The surface this binder covered was a largely helical face of the tetracycline repressor SlmA-like C-terminal domain-containing protein from Cyanophyceae, with hydrophobic side chains bordered by charged ones. The binder, a three-helix miniprotein of 94 residues, laid its second helix across that face. All structures and effects on binding described here came from computation, and none was measured.

Target sequence: MVRLSWTGTPLEIAIPELIRAVIAAHAINPRLHQVLNEEIPRSERLQQMQQAEERIAGLLRAYLERWNSRIHPSNLEMTVFILGRTVESLCHSAVIEHPDFVIDSQFEQEVSNLLLSYLVGKPLLNADLKP

Starting binder sequence: GSEKILEIFKKIEKAFDEAEELYEKIEELGKLSLRGFFAYFYALKLFVSADKYKEIKKDSEDNEETEEILEEVLESVEKIRKILQEELEEVEEE

The predicted pose of the binder on its target:
Amino acid sequence: MVRLSWTGTPLEIAIPELIRAVIAAHAINPRLHQVLNEEIPRSERLQQMQQAEERIAGLLRAYLERWNSRIHPSNLEMTVFILGRTVESLCHSAVIEHPDFVIDSQFEQEVSNLLLSYLVGKPLLNADLKP
Amino acid sequence: GSEKILEIFKKIEKAFDEAEELYEKIEELGKLSLRGFFAYFYALKLFVSADKYKEIKKDSEDNEETEEILEEVLESVEKIRKILQEELEEVEEE
Repeated sequence: MVRLSWTGTPLEIAIPELIRAVIAAHAINPRLHQVLNEEIPRSERLQQMQQAEERIAGLLRAYLERWNSRIHPSNLEMTVFILGRTVESLCHSAVIEHPDFVIDSQFEQEVSNLLLSYLVGKPLLNADLKP
Repeated sequence: GSEKILEIFKKIEKAFDEAEELYEKIEELGKLSLRGFFAYFYALKLFVSADKYKEIKKDSEDNEETEEILEEVLESVEKIRKILQEELEEVEEE
């Protein structure tokens, strides 16, 4: 179990656990993602949703700051946005288009490797070009 | 009828409130996990989405479909409550 006070946990453990947690949440009832409008209008609970979103974004930012020497992206605000949207989009699309992926450990592994490669891998754009 | 839709929605709200209480207890212990957090966040999304869904469908003549969807939401929120209950029990054993 990886706790939200997770900043001491290495990337190779923390990222897969994050992916596992997001996938498990989406897998509870995939049909509901097709039927319910997930873009939330005014609700008395809107502030609670915003607070929860801000909390995980802040925790992820603190995590990346702790592991800054191992990651290549320098703009952490943008990096947190990219990570969150990538995971949510892949999980949401999987529950709609490929629900078999949400129970397949290979999907979990592939998404984890995607994020780890992004964070730890060399940037190919703006790389120092030599003749 | 519309009374049954509101009855199911009240059950959803009760189930969500129970899940939120468990979530808050785990958080007070400082032991909330990633799994527990995303389970709670999904329960919150389900509750808010169900509230909107029932309002959109209140003038619909197909109450049976609406009742079925709300029952699925209830079942899902109850599964999330169980997940949070298990996490609370696990962290209290530590």

Each variant was made from the current lead, initially the starting design, and compared with it. Mutated residues always belong to the binder.

The first variant put leucine in place of Ser76, a third-helix residue that grazed the target's Ile28, Asn29 and Leu32. According to the model, this likely diminished binding, and it was dropped. Leucine packed against Ile28, but the binder's Phe38, Tyr42 and Leu46 each lost some target packing, suggesting that the added bulk unsettled the second helix.

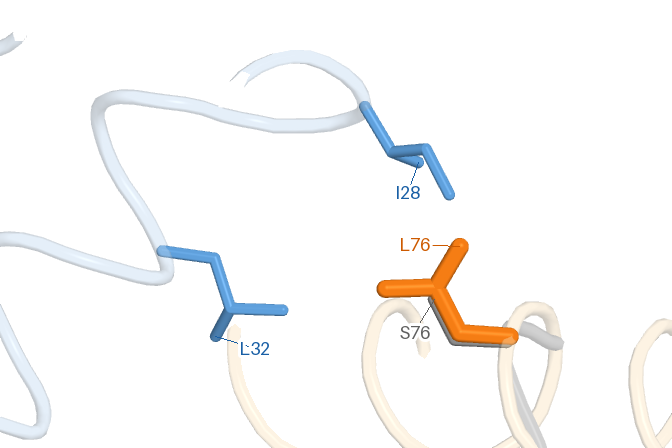
Leucine (orange) in place of Ser76 (gray, old binder superposed on the new pose), with the target's Ile28 and Leu32 (blue). Only one of the repeated predictions is pictured each time, with dashes for its possible hydrogen bonds; the discussion ignores those that don't recur across predictions.

Next came leucine in place of Lys52, which brushed the target's Glu39 and Pro41 from the second helix, and tyrosine in place of Ile80, which rested on the target's Ile28. The pair produced about equivalent predicted binding and was not kept. Leucine reached the target's Ile40 and Gln48, and tyrosine hydrogen-bonded to its His33 and Ala25 backbone. Losses elsewhere, including the salt bridge from the binder's Glu72 to Arg31, may have offset these gains.

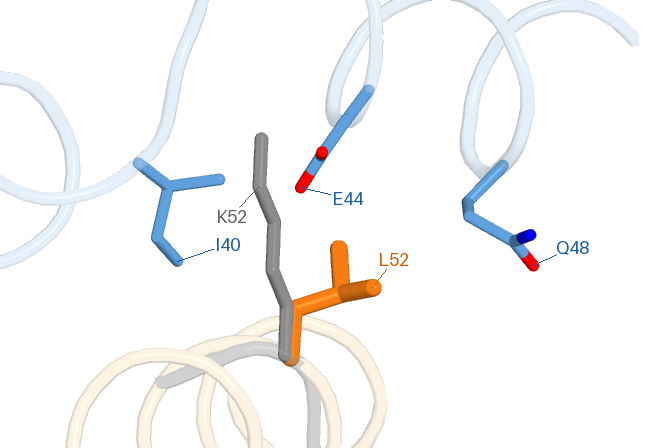
Leucine in place of Lys52, old binder superposed, with the target's Ile40, Glu44 and Gln48.

Early in the second helix, glycine went in place of Leu34 and leucine in place of Phe37. Leu34 had covered the target's Val2, Leu4, Trp6, Glu17 and Leu18, and Phe37 its Leu4, Ala52 and Ile56. In the modelled complex, this variant bound about as favorably as the current lead, which stayed. Glycine made almost no contact, while the new leucine met the target's Ile56 and Leu59. The contacts did not explain why so much packing was dispensable.

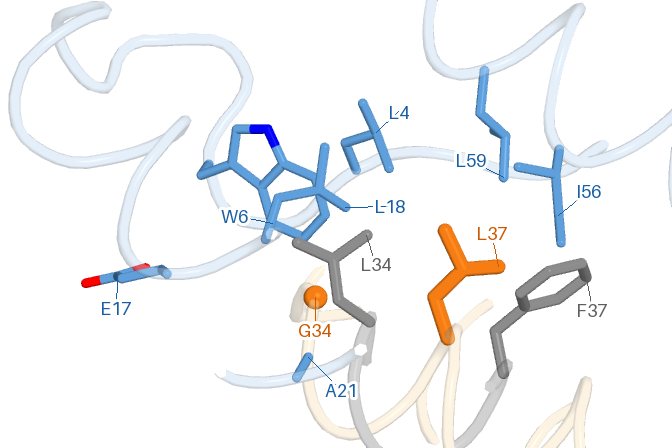
Glycine in place of Leu34 and leucine in place of Phe37, with the target's Leu4, Trp6, Leu18, Ile56 and Leu59.

Threonine in place of the loop residue Ser33 was paired with lysine in place of Glu90, late in the third helix. Both original residues touched the target's Met1. Following these mutations, the binder was predicted to bind about as strongly as before, and neither was retained. Threonine only skimmed the target and lysine found no steady partner, so packing on Met1 probably mattered little.

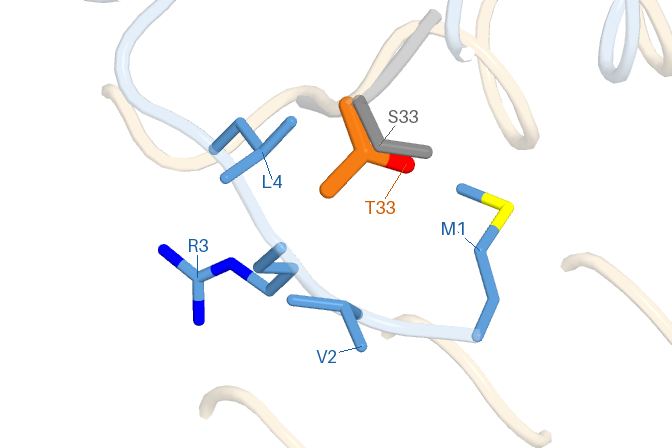
Threonine in place of Ser33, with the target's Met1 through Leu4.

Another variant had lysine in place of Ser76, the serine lying lightly against the target's Ile28, Asn29 and Leu32. Against the current lead, it likely lost on binding and was set aside. Lysine packed on Ile28, but the pose shifted, and the binder's Leu46 and Ile69 came off the target's Leu32 and Val35. As with leucine, the longer side chain seemed hard to accommodate.

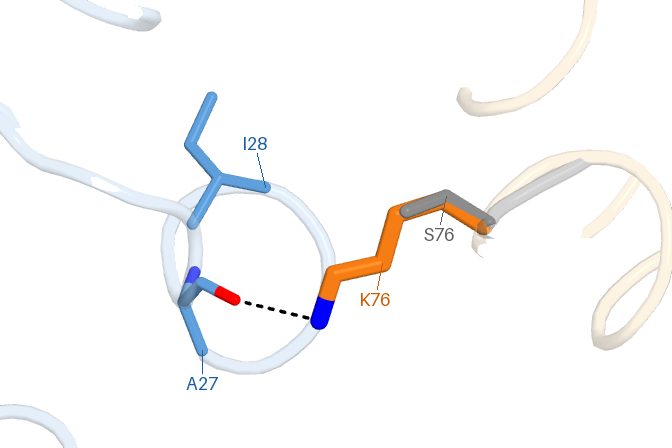
Lysine in place of Ser76, old binder superposed, with the target's Ala27 and Ile28.

Methionine then went in place of Ile69, which packed from the third helix onto the target's Val35. The model suggested essentially no effect on binding, so isoleucine stayed. Methionine held Val35 and also reached the target's Leu32, while the binder's Lys45 lost its salt bridge to the target's Glu88. A flexible hydrophobic replacement apparently suited the patch without improving on isoleucine.

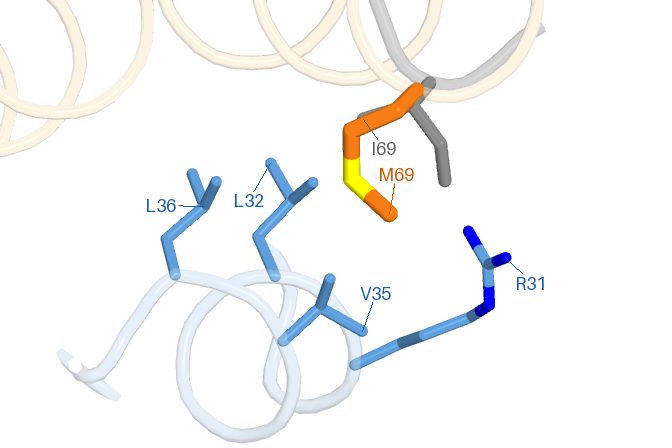
Methionine in place of Ile69, with the target's Arg31, Leu32, Val35 and Leu36.

Glutamine in place of Phe16, which leaned from the first helix on the target's Arg45, came with glutamine in place of Ser76, at the edge of the target's Ile28 and Asn29. Compared with the current lead, these gave looser predicted binding and were discarded. Position 16 lost steady contact, Gln76 packed on Ile28, and the binder's Leu46 again left the target's Leu32. This resembled the earlier serine replacements, although losing the phenylalanine may also have contributed.

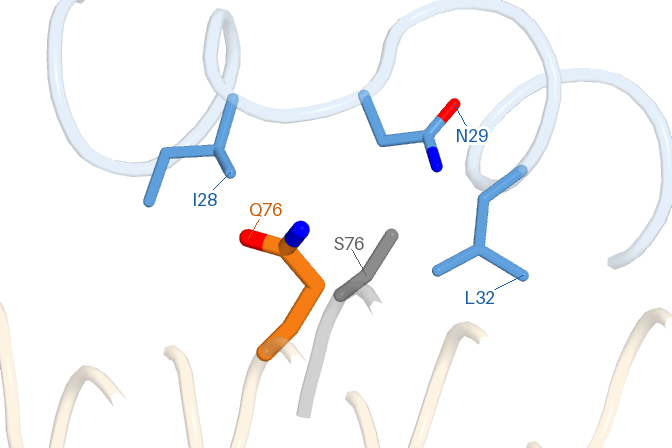
Glutamine in place of Ser76, with the target's Ile28, Asn29 and Leu32.

The following variant carried asparagine in place of Ser33, beside the target's Met1, and tyrosine in place of Ile69, on its Val35. It was modelled to bind less favorably than the current lead and went no further. No reliable pose emerged, so neither its contacts nor the mutation responsible could be identified.

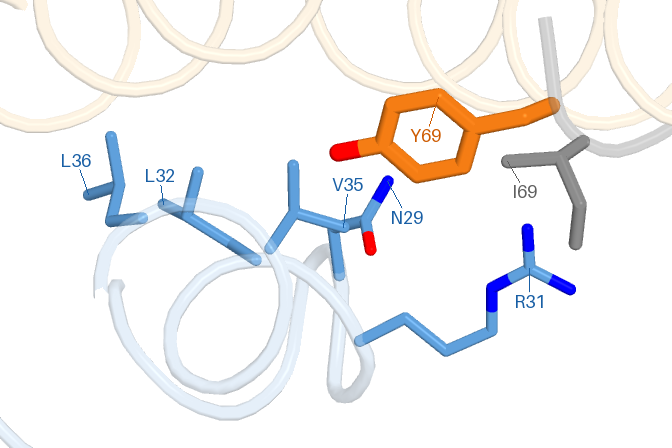
Tyrosine in place of Ile69, with the target's Arg31, Leu32, Val35 and Leu36.

Serine in place of Lys45, in the middle of the second helix, was combined with methionine in place of Glu72, in the third. Lys45 had formed a salt bridge with the target's Glu88, and Glu72 had paired with its Arg31 and hydrogen-bonded to Asn29. After these mutations, the binder was predicted to bind far more strongly, and this became the current lead. Serine packed on the target's Met49 and methionine on its Leu32. Burying charges costs favorable interactions with water, so uncharged residues may have suited these hydrophobic neighbors better, though the contribution of each mutation was not isolated.

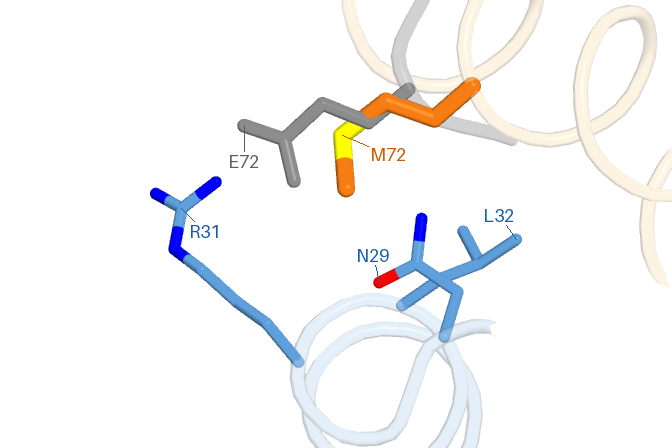
Methionine in place of Glu72, with the target's Asn29, Arg31 and Leu32.

Phenylalanine then went in place of both Tyr23, a first-helix residue by now without steady target contact, and Leu46, which sat on the target's Leu32. Against the current lead, the pair likely won on binding and was carried forward. Phe23 just brushed the target's Arg55, whereas Phe46 spanned its Leu32 and Leu36, and the binder's Phe41 gained packing on Met49 and Ile56. Fuller hydrophobic coverage was a plausible cause, but neither mutation was tested alone.

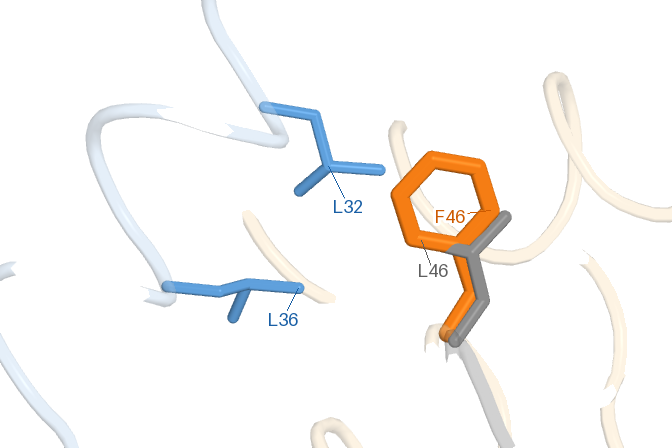
Phenylalanine in place of Leu46, with the target's Leu32 and Leu36.

The next variant put phenylalanine in place of Ser45, against the target's Met49, and tryptophan in place of Ser76, which now hydrogen-bonded to the target's Asn29. From what the model said, this likely diminished binding greatly, and both serines stayed. The rings packed on Met49 and on Ile28 and Asn29 respectively, but the hydrogen bond vanished, and the binder's Lys79 and Ile80 left Ile28. Crowding at position 76 would fit every replacement tried there, though Phe45 may have shared the blame.

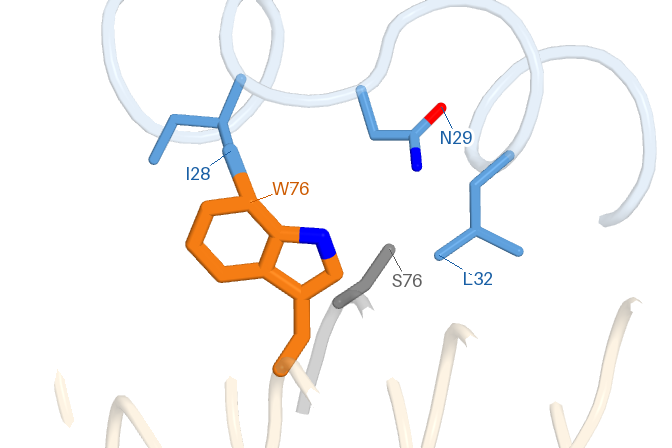
Tryptophan in place of Ser76, with the target's Ile28, Asn29 and Leu32.

Threonine in place of Lys31, a loop residue with a backbone hydrogen bond to the target's Arg3, accompanied glutamine in place of Arg35, which grazed the target's Ala21. Together they produced looser computed binding than the current lead and were dropped. Threonine had no steady contact, and glutamine remained marginal. The lost hydrogen bond might have mattered, as might the removal of positive charge.

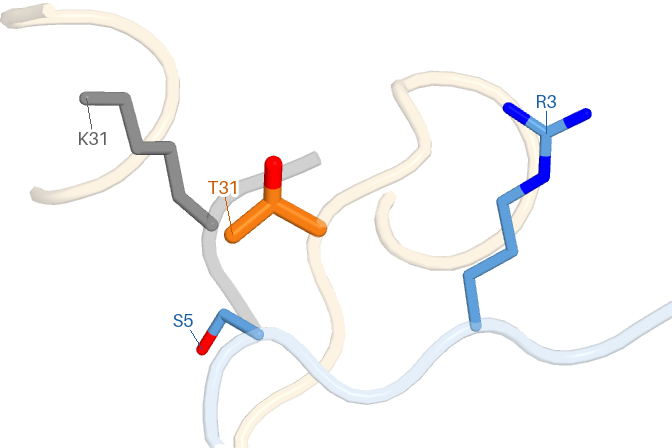
Threonine in place of Lys31, with the target's Arg3 and Ser5.

Valine was then tried in place of Phe37, which lay across the target's Leu4, Arg55, Ile56 and Leu59. In the predicted complex, this variant bound less favorably, so phenylalanine remained. Valine kept only Ile56 and Leu59, and the binder's Ser76 lost its hydrogen bond to Asn29. Leucine had been tolerated here in an earlier paired variant, so valine's short reach or poor helix propensity seemed a likelier cause than loss of the ring itself.

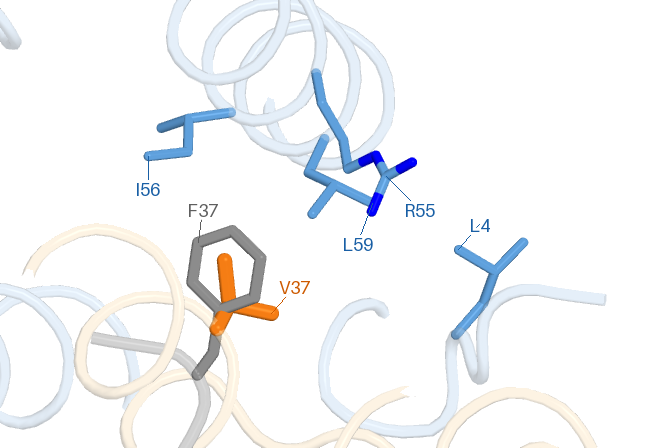
Valine in place of Phe37, with the target's Leu4, Arg55, Ile56 and Leu59.

Phenylalanine went in place of Tyr42, a second-helix residue that packed on the target's Ala25, His26 and His33 and hydrogen-bonded to His26. Following this mutation, the binder was expected to bind more strongly, and it became the current lead. The ring kept the same packing partners without the hydrogen bond. The hydroxyl had perhaps cost more to strip of water than that bond repaid.

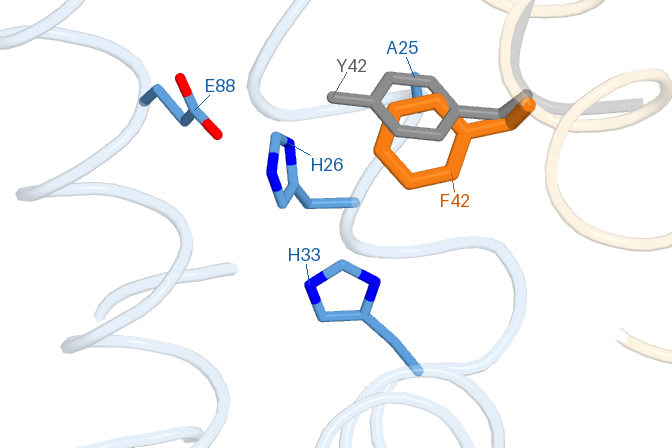
Phenylalanine in place of Tyr42, with the target's Ala25, His26, His33 and Glu88.

Next was tryptophan in place of Leu34, which now touched the target's Val2, Glu17 and Leu18. Against the current lead, it likely tied on binding and was not adopted. The indole packed on the target's Leu4, Trp6, Leu18 and Leu59. Taken with the glycine variant, this suggested a position largely indifferent to size.

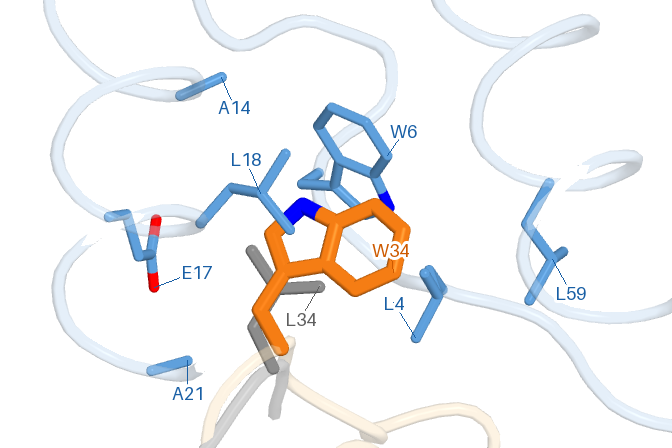
Tryptophan in place of Leu34, with the target's Leu4, Trp6, Glu17, Leu18 and Leu59.

Tryptophan in place of Leu34, on that same patch, was also combined with glutamate in place of Phe37, then resting on the target's Val2, Arg55 and Ile56. The model indicated little or no effect on binding, and the current lead stood. Tryptophan again packed broadly, while glutamate formed a salt bridge with Arg55 and touched the target's Leu59. Since tryptophan alone had been neutral, this charge pairing probably helped make up for the missing ring.

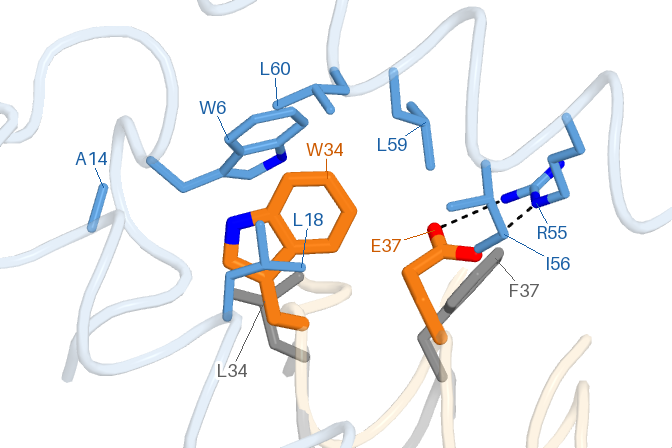
Tryptophan in place of Leu34 and glutamate in place of Phe37, with the target's Trp6, Leu18, Arg55, Ile56 and Leu59.

Tyrosine in place of Phe41, which covered the target's Met49, Ala52, Glu53 and Ile56, came with alanine in place of Val73, on the target's Leu32. Relative to the current lead, they gave about equivalent predicted binding and were not kept. Tyrosine hydrogen-bonded to Glu53 but lost Ile56, alanine scarcely reached Leu32, and the binder's Phe46 lost Leu36. The polar gain may have balanced the thinner packing.

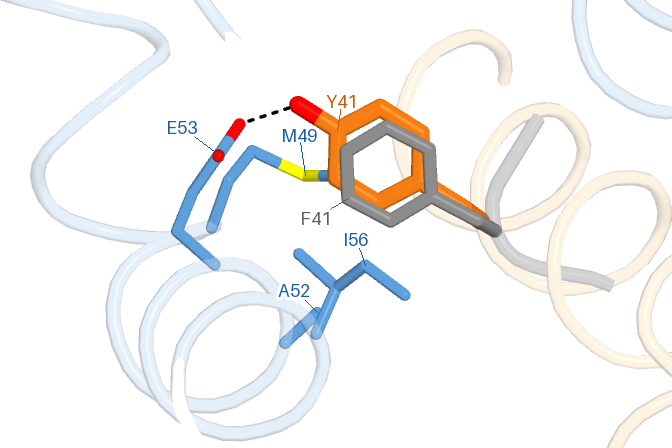
Tyrosine in place of Phe41, with the target's Met49, Ala52, Glu53 and Ile56.

The best design overall therefore carried serine in place of Lys45, methionine in place of Glu72, and phenylalanine in place of Tyr23, Tyr42 and Leu46. It was predicted to bind far better than the starting design, with a confidently modelled interface.

Final binder sequence: GSEKILEIFKKIEKAFDEAEELFEKIEELGKLSLRGFFAYFFALSFFVSADKYKEIKKDSEDNEETEEILEMVLESVEKIRKILQEELEEVEEE

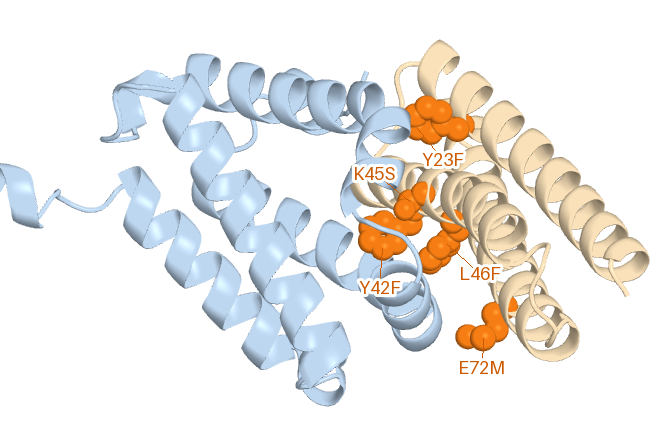
The final complex, with the target pale blue, the binder pale orange and side chains that differ from the start as orange spheres.

For this target, the predictions favored a hydrophobic second helix carrying most of the interface. The binder's Phe38 covered the target's Leu18, Ala21 and Val22, Phe41 its Met49 and Ile56, Phe42 its Ala25, His26 and His33, and Phe46 its Leu32 and Leu36. Of these, only position 42 was tested alone, and it preferred a ring without a hydroxyl. The largest predicted gain came from jointly replacing charges with a small residue at binder position 45 and a flexible hydrophobic one at 72. Salt bridges remained at the rim, from the binder's Glu27, Lys52 and Lys57 to the target's Arg55, Glu44 and Glu39.

Binder position 34 was permissive, 69 accepted isoleucine or methionine, and 37 tolerated leucine or glutamate in paired variants. The predictions argued against valine at 37 and, most consistently, against enlarging Ser76, where every replacement touched the target's Ile28 but came with lost packing elsewhere.